# Editing an antibody Fv against a DUF402 domain-containing protein

The starting design was an antibody Fv set against a DUF402 domain-containing protein from Streptomycetaceae. All structures and binding outcomes here were predicted by computation; none came from an assay.

Target: MPSSDAPRWLRPLGPGVRTLPAGEWWDAVRVPLATGLSILEHLGPRTGAVIEDGYGGSGILYWLVPPGEAVDWHLPPAQILGPGSHVAIPPRHRTYAPGLHWRVPPTRTRHWTDPAGLHAALRATLS

Starting design: VH: QVQLVQSGAEVKKPGASVKVSCKASGYTFTDYVINWVRQAPRQGLEWMGMINPERGVTRYAQKFKDRVTMTRDTSTSTVYMELSSLRSEDTAVYYCARYAYEDGGGSVIAYWGQGTLVTVSS VL: DIVMTQTPLSLSVTPGQPASISCRSSESLVDNVGLNLLYWYLHKPGQPPQLLIYLASDRGSGVPDRFSGSGSGTDFTLKISRVEAEDVGVYYCMQSASASYTFGGGTKVEIK

Computed backbone of the complex, before any changes:
Amino acid sequence: MPSSDAPRWLRPLGPGVRTLPAGEWWDAVRVPLATGLSILEHLGPRTGAVIEDGYGGSGILYWLVPPGEAVDWHLPPAQILGPGSHVAIPPRHRTYAPGLHWRVPPTRTRHWTDPAGLHAALRATLS
Amino acid sequence: QVQLVQSGAEVKKPGASVKVSCKASGYTFTDYVINWVRQAPRQGLEWMGMINPERGVTRYAQKFKDRVTMTRDTSTSTVYMELSSLRSEDTAVYYCARYAYEDGGGSVIAYWGQGTLVTVSS
Amino acid sequence: DIVMTQTPLSLSVTPGQPASISCRSSESLVDNVGLNLLYWYLHKPGQPPQLLIYLASDRGSGVPDRFSGSGSGTDFTLKISRVEAEDVGVYYCMQSASASYTFGGGTKVEIK
Repeated sequence: MPSSDAPRWLRPLGPGVRTLPAGEWWDAVRVPLATGLSILEHLGPRTGAVIEDGYGGSGILYWLVPPGEAVDWHLPPAQILGPGSHVAIPPRHRTYAPGLHWRVPPTRTRHWTDPAGLHAALRATLS
Repeated sequence: QVQLVQSGAEVKKPGASVKVSCKASGYTFTDYVINWVRQAPRQGLEWMGMINPERGVTRYAQKFKDRVTMTRDTSTSTVYMELSSLRSEDTAVYYCARYAYEDGGGSVIAYWGQGTLVTVSS
Repeated sequence: DIVMTQTPLSLSVTPGQPASISCRSSESLVDNVGLNLLYWYLHKPGQPPQLLIYLASDRGSGVPDRFSGSGSGTDFTLKISRVEAEDVGVYYCMQSASASYTFGGGTKVEIK
């Protein structure tokens, strides 16, 4: 049964997108779609939630990670979004294109991706 | 109704530590970040840091990072701020404060505890 | 840390007259999506601070519409269209554009 203890940012927010600050429940790792799809292949079932924003062949993927765990990453073209940044969060059930949606929906117990795993996938993909 | 109730005033000597508690009620404790802000006599407000009580993740202002520890106890819906190696300039009122999240994406410090006076004197 | 500079340090205002407070930051407070991460608080004697304005221009819940915020980037203004006796206190701007939040030095508003 659904948890009433879910983080506020996972609660139903009506039909619209909400822009939420990084640095509190998560930081975000933003990558171009092509890079992101390779990362998804590398991670497989180990991935946490992934947001997709894009139309056609020109898109962006966002991974959510625990706050502060990616702050010193320097892996272009990946961009780290921490305190002082915001991320557009699609409604919980928006899991289809086009537009902003959950490519990999969050689950009750898992919405972060393990930082070491994501870092390794980025390095493998960008090498 | 949201309430943040802090522990009572403390008097400490230089070099000691103080641990201020902040008990939350009227909302789901783990849904909201708690900030700590202080004000010394005749001074402005100063942010000390924050704790996300869901997993205990903290972020501290650079000025305090070596002397402050913030923790929480989810079973009692309470956060704690401990400041060590106290100096006379740490005499201040210490506030815990909860975020409110507004439509449009802002995190904002909106609900404040009543404050705890900590006096450091020899 | 981002330095927040408020002017004036104090204001003495006749009831019913406007007041204006300036806040300048040492760095831009605009985030990656265009939000100005600037907030205004009122600290009345004997009370905890209270939120007035968030994101430079949005009023907090229950805040009267005589309070308005404006500005962008590094220059921000709080205006009170008609000062009332209950508006007495010290006003602070605050930024959340960096990992370490900072407040301005405060502007004391008094009734003359």

Numbering is sequential along each chain. Binder residues are marked heavy or light, and unmarked residues belong to the target.

The heavy chain gathered around a target loop. Heavy Y99 and S107 hydrogen-bonded to E24, heavy N52 to its backbone, and heavy R59 to the backbone of G23. Heavy E54, R55 and V57 rested on W25, W112 and P67, respectively. The light chain surrounded H86 with CDR-L1 and touched P83 with CDR-L3.

Each design was compared with the reference, the best design so far, initially this one.

## Design 1: heavy Y101W/light A97N

Scoring placed heavy Y101W/light A97N far below the reference. Heavy Y101 in CDR-H3 had only grazed R18, E24 and W25, while light A97 skimmed P83 and G84. The larger replacements may have crowded the interface, but no reliable pose emerged to implicate either.

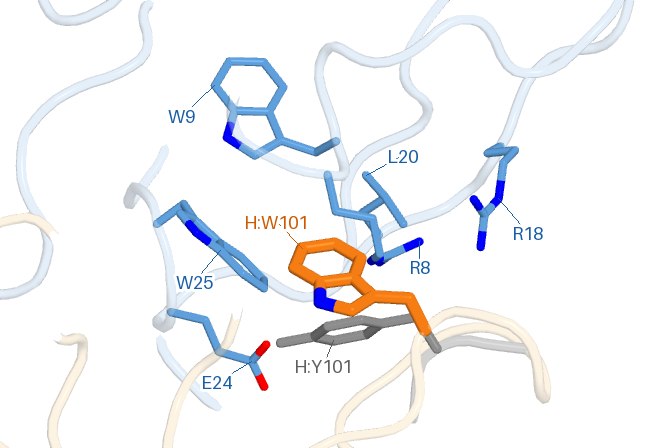
Heavy Y101W overlaid on the earlier pose near R18, E24 and W25, with the old side chain gray, the new orange and target residues blue. Only one of the repeated predictions is pictured each time, with dashes for its possible hydrogen bonds; the description keeps to bonds found in a majority of the models.

## Design 2: heavy R59S

Heavy R59S appeared highly detrimental to predicted binding. The CDR-H2 arginine had bonded to the G23 backbone and leaned on P83. Serine was probably too short to do either, although the variant could not be placed confidently.

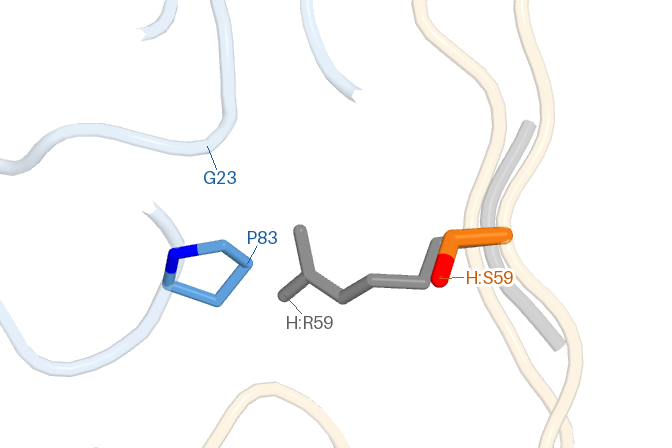
Heavy R59S overlaid on the earlier pose beside G23 and P83.

## Design 3: heavy N52I

With heavy N52I, the Fv was predicted to be a far looser binder than the reference. Isoleucine's side chain could not reproduce the asparagine's hydrogen bond to the E24 backbone, a plausible cause, though the new pose was uncertain.

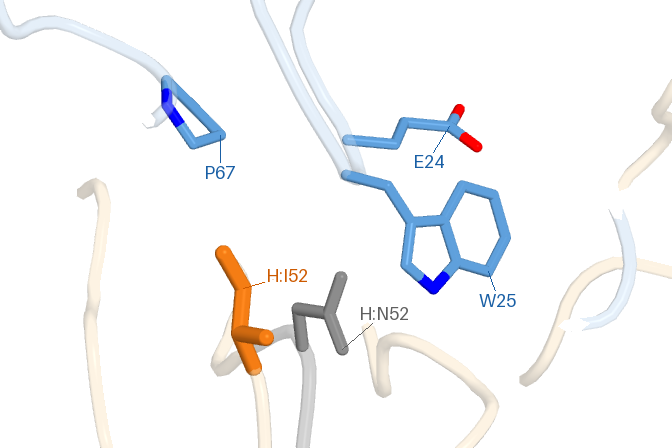
Heavy N52I overlaid on the earlier pose near E24, W25 and P67.

## Design 4: heavy D31T/S107L

Heavy D31T/S107L yielded a much weaker modelled grip. Heavy D31 in CDR-H1 had brushed R8, R11 and W25, and heavy S107 had bonded to E24. Losing either the charge or the serine hydroxyl could have mattered; no dependable pose was found.

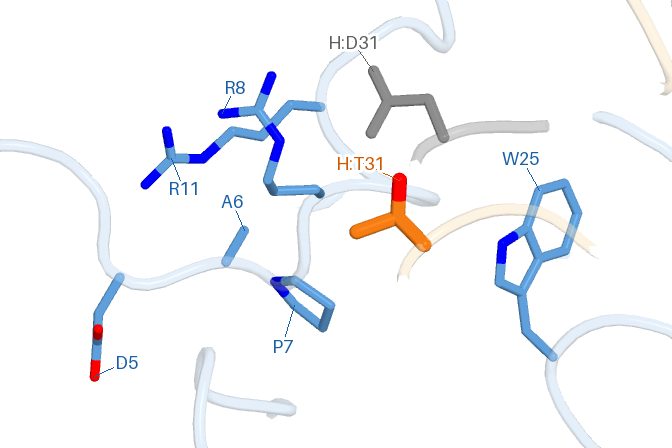
Heavy D31T near R8, R11 and W25.

## Design 5: heavy D31Y

Heavy D31Y scored far below the reference. Its placement was unresolved, but the result suggested that a small, acidic side chain suited the neighborhood of R8 and R11 better than a bulky, neutral ring.

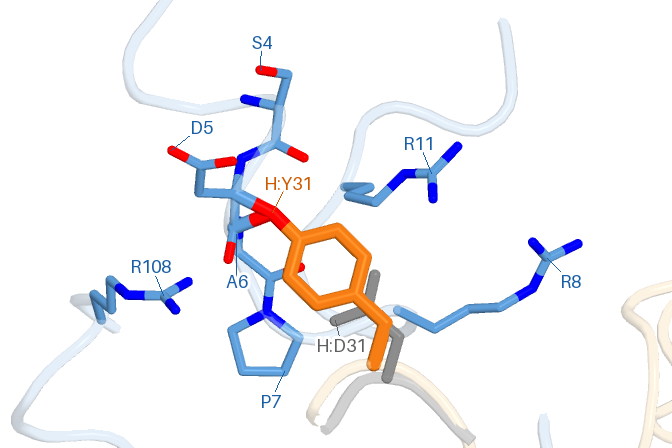
Heavy D31Y near R8, R11 and R108.

## Design 6: heavy V57Y

Heavy V57Y appeared highly beneficial to predicted binding and became the reference. Both side chains lay against P67. Aromatic rings often stack well on proline, so tyrosine probably made more of the existing contact.

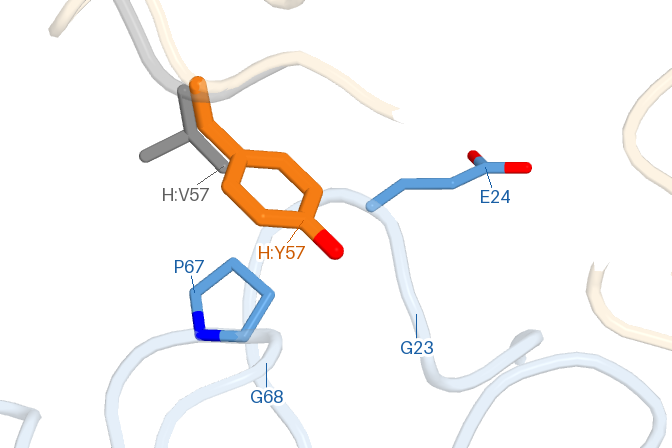
Heavy V57Y beside P67 and G68.

## Design 7: heavy Y57L/light A97H

Heavy Y57L/light A97H was computed to be a far looser binder than the reference. Leucine kept P67 and reached W112, histidine remained at the fringe of P83 and G84, and light V33 lost contact with H86. Removing the aromatic ring was a plausible cost, but the edits were not separated.

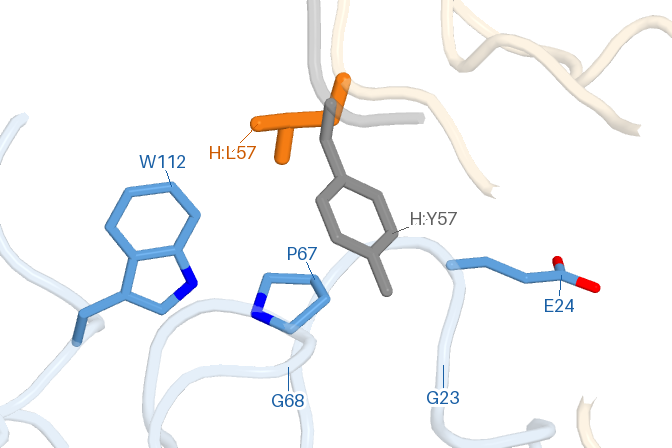
Heavy Y57L near P67 and W112.

## Design 8: heavy R55I

Heavy R55I gave a firmer predicted grip and was carried forward. Arginine had rested on W112, whereas isoleucine nestled among W25, P67 and W112, a nonpolar patch likely better matched by a hydrophobic side chain. Neighboring heavy E54 also gained a salt bridge with R8.

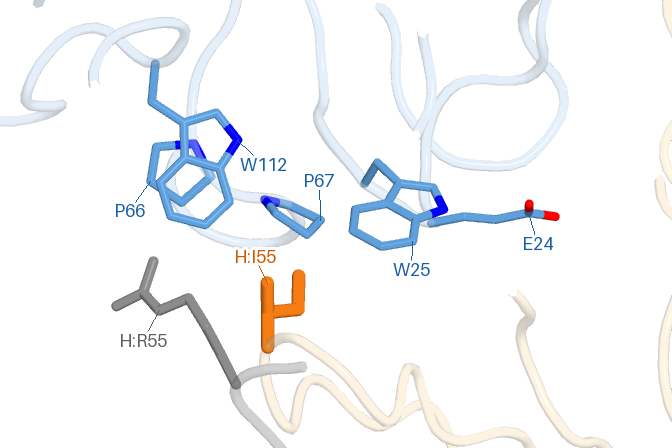
Heavy R55I among W25, P67 and W112.

## Design 9: heavy Y99I/D103Y

Scoring put heavy Y99I/D103Y above the reference, and both edits were kept. Heavy I99 gave up the tyrosine's hydrogen bond and close packing with E24, while heavy position 103 only grazed R18 before and after. Elsewhere, heavy Y101 gained a hydrogen bond to W25. CDR-H3 may have settled differently, but the edited residues' own contacts did not explain the gain.

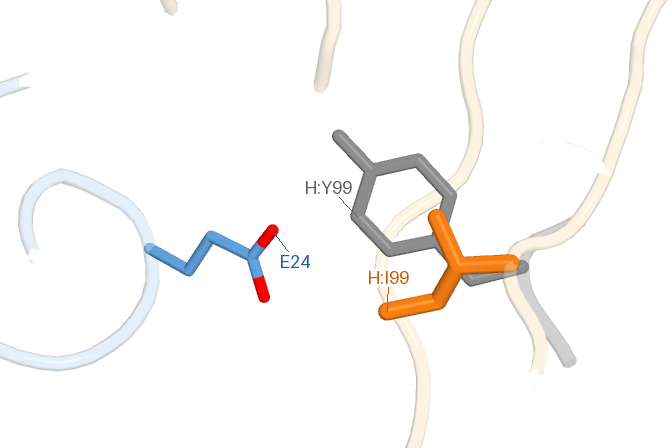
Heavy Y99I beside E24.

## Design 10: heavy Y57R

Heavy Y57R appeared detrimental to modelled binding. Arginine retained the packing against P67, adding a hydrogen bond to its backbone and a salt bridge with E69. These polar contacts, which compete with water, apparently did not make up for the tyrosine ring.

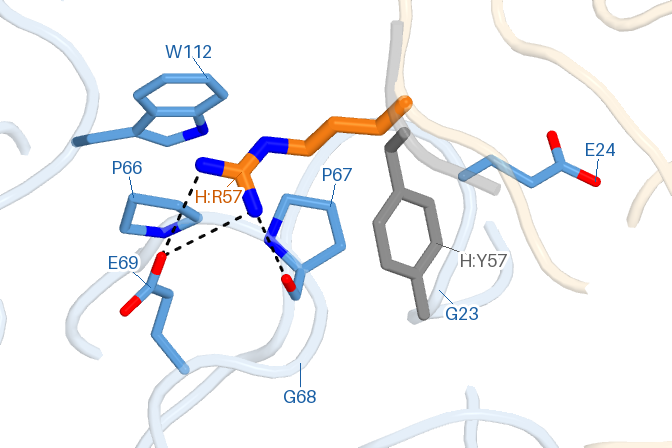
Heavy Y57R near P67 and E69.

## Design 11: light D31N

Light D31N was predicted to bind about as tightly as the reference, which stayed unchanged. Asparagine preserved the aspartate's hydrogen bond to H86 and also bonded to the G84 backbone. The negative charge therefore seemed dispensable here.

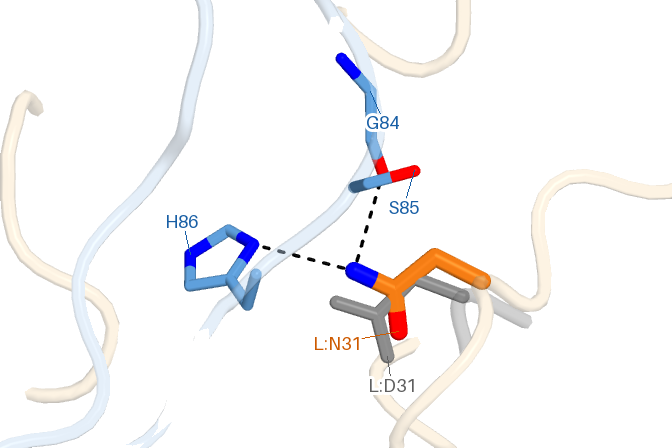
Light D31N beside G84, S85 and H86.

## Design 12: heavy D31A/R59I

Heavy D31A/R59I yielded a far weaker computed grip. In the reference, heavy D31 now formed a salt bridge with R8, and heavy R59 still engaged G23 and P83. No trustworthy pose emerged, but neither nonpolar replacement could supply the original polar bond, echoing earlier losses at both positions.

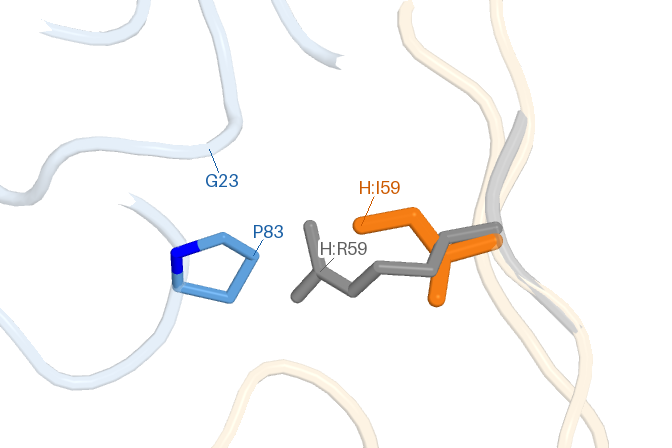
Heavy R59I overlaid on the earlier pose beside G23 and P83.

## Design 13: light A99S

Light A99S scored about level with the reference and was not adopted. Both small side chains sat against P83, and the added hydroxyl found no evident partner on the target.

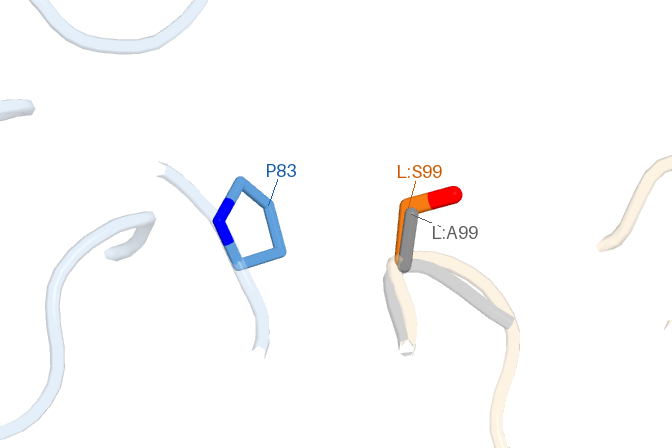
Light A99S beside P83.

## Design 14: heavy E54D/Y101F

Heavy E54D/Y101F appeared to harm predicted binding. The shorter acid kept its salt bridge with R8, lost that with R108, and exchanged packing on W25 for a hydrogen bond. Phenylalanine lost the tyrosine's L20 contact and W25 hydrogen bond, instead touching L13 and W25 and bonding to R18 through its own backbone. The acid's reduced reach may have mattered, though neither edit was tested alone.

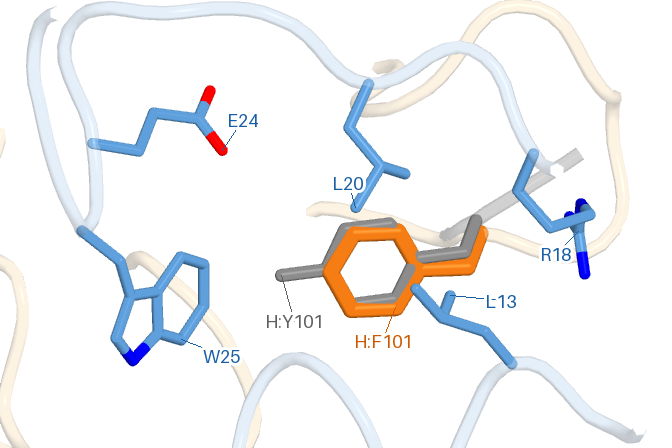
Heavy Y101F among L13, R18, L20 and W25.

## Design 15: heavy S107Y

Heavy S107Y was modelled as a looser binder than the reference. Tyrosine still hydrogen-bonded to E24 and added packing against P21 and E24, but heavy Y101 lost its bond to W25. The extra bulk may have disturbed CDR-H3.

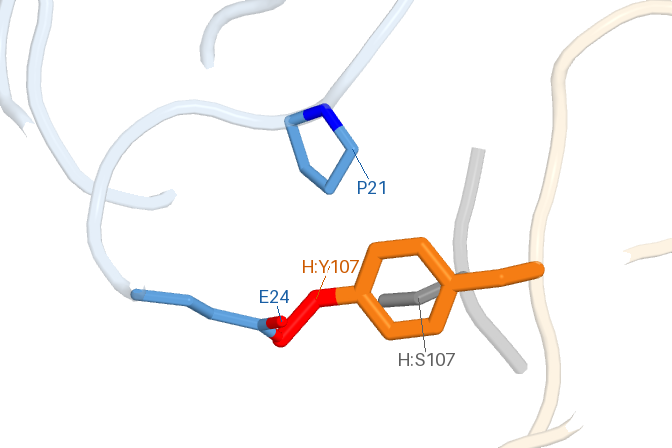
Heavy S107Y beside P21 and E24.

## Design 16: heavy Y101P

Heavy Y101P gave about the same predicted grip as the reference and was not kept. The tyrosine's contacts with L20 and W25 gave way to a hydrogen bond from the proline backbone to R18. That bond, or a stiffer loop, may have offset the losses.

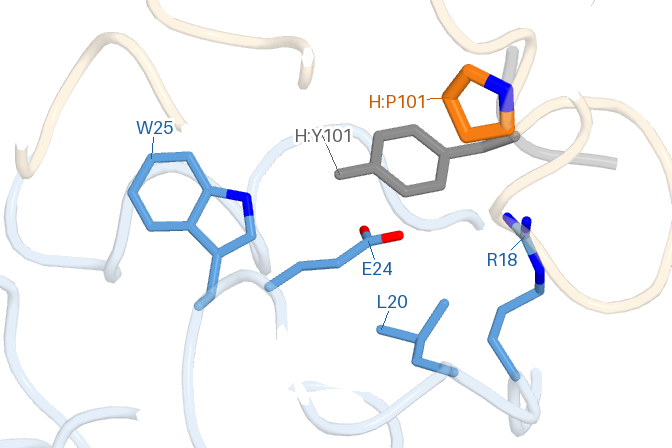
Heavy Y101P near R18, L20 and W25.

## The final design

The best design carried heavy R55I/V57Y/Y99I/D103Y. It ranked far above the start, with a confidently predicted interface.

Final design: VH: QVQLVQSGAEVKKPGASVKVSCKASGYTFTDYVINWVRQAPRQGLEWMGMINPEIGYTRYAQKFKDRVTMTRDTSTSTVYMELSSLRSEDTAVYYCARIAYEYGGGSVIAYWGQGTLVTVSS VL: DIVMTQTPLSLSVTPGQPASISCRSSESLVDNVGLNLLYWYLHKPGQPPQLLIYLASDRGSGVPDRFSGSGSGTDFTLKISRVEAEDVGVYYCMQSASASYTFGGGTKVEIK

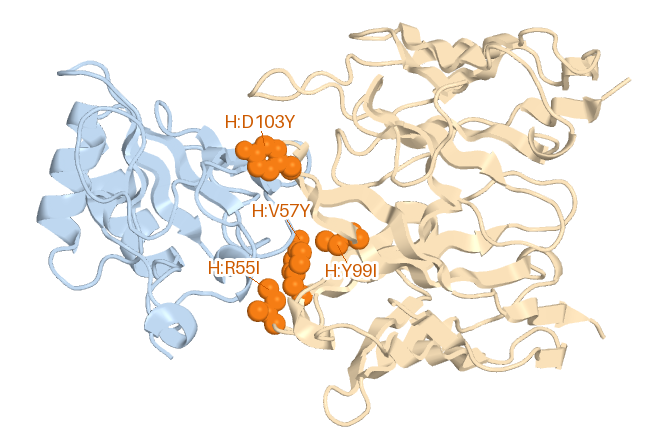
The final complex, with the target pale blue, the binder pale orange and side chains that differ from the start as orange spheres.

## What this target wants from a binder

The predictions favored a hydrophobic side chain at heavy 55 among W25, P67 and W112, and an aromatic ring at heavy 57 against P67. Around these, they favored keeping the polar anchors: heavy N52 and R59 for the E24 and G23 backbone, and the small heavy S107 for E24. Acidic residues suited the target's arginines, with heavy D31 facing R8 and, less certainly, heavy E54 reaching both R8 and R108.

CDR-L1 covered H86, with either aspartate or asparagine serving at light 31. Light 99 tolerated serine, and heavy 101 tolerated proline. The predictions argued against stripping the polar anchors, adding bulk at heavy 31 or 107, or trading the ring at heavy 57 for extra polar contacts.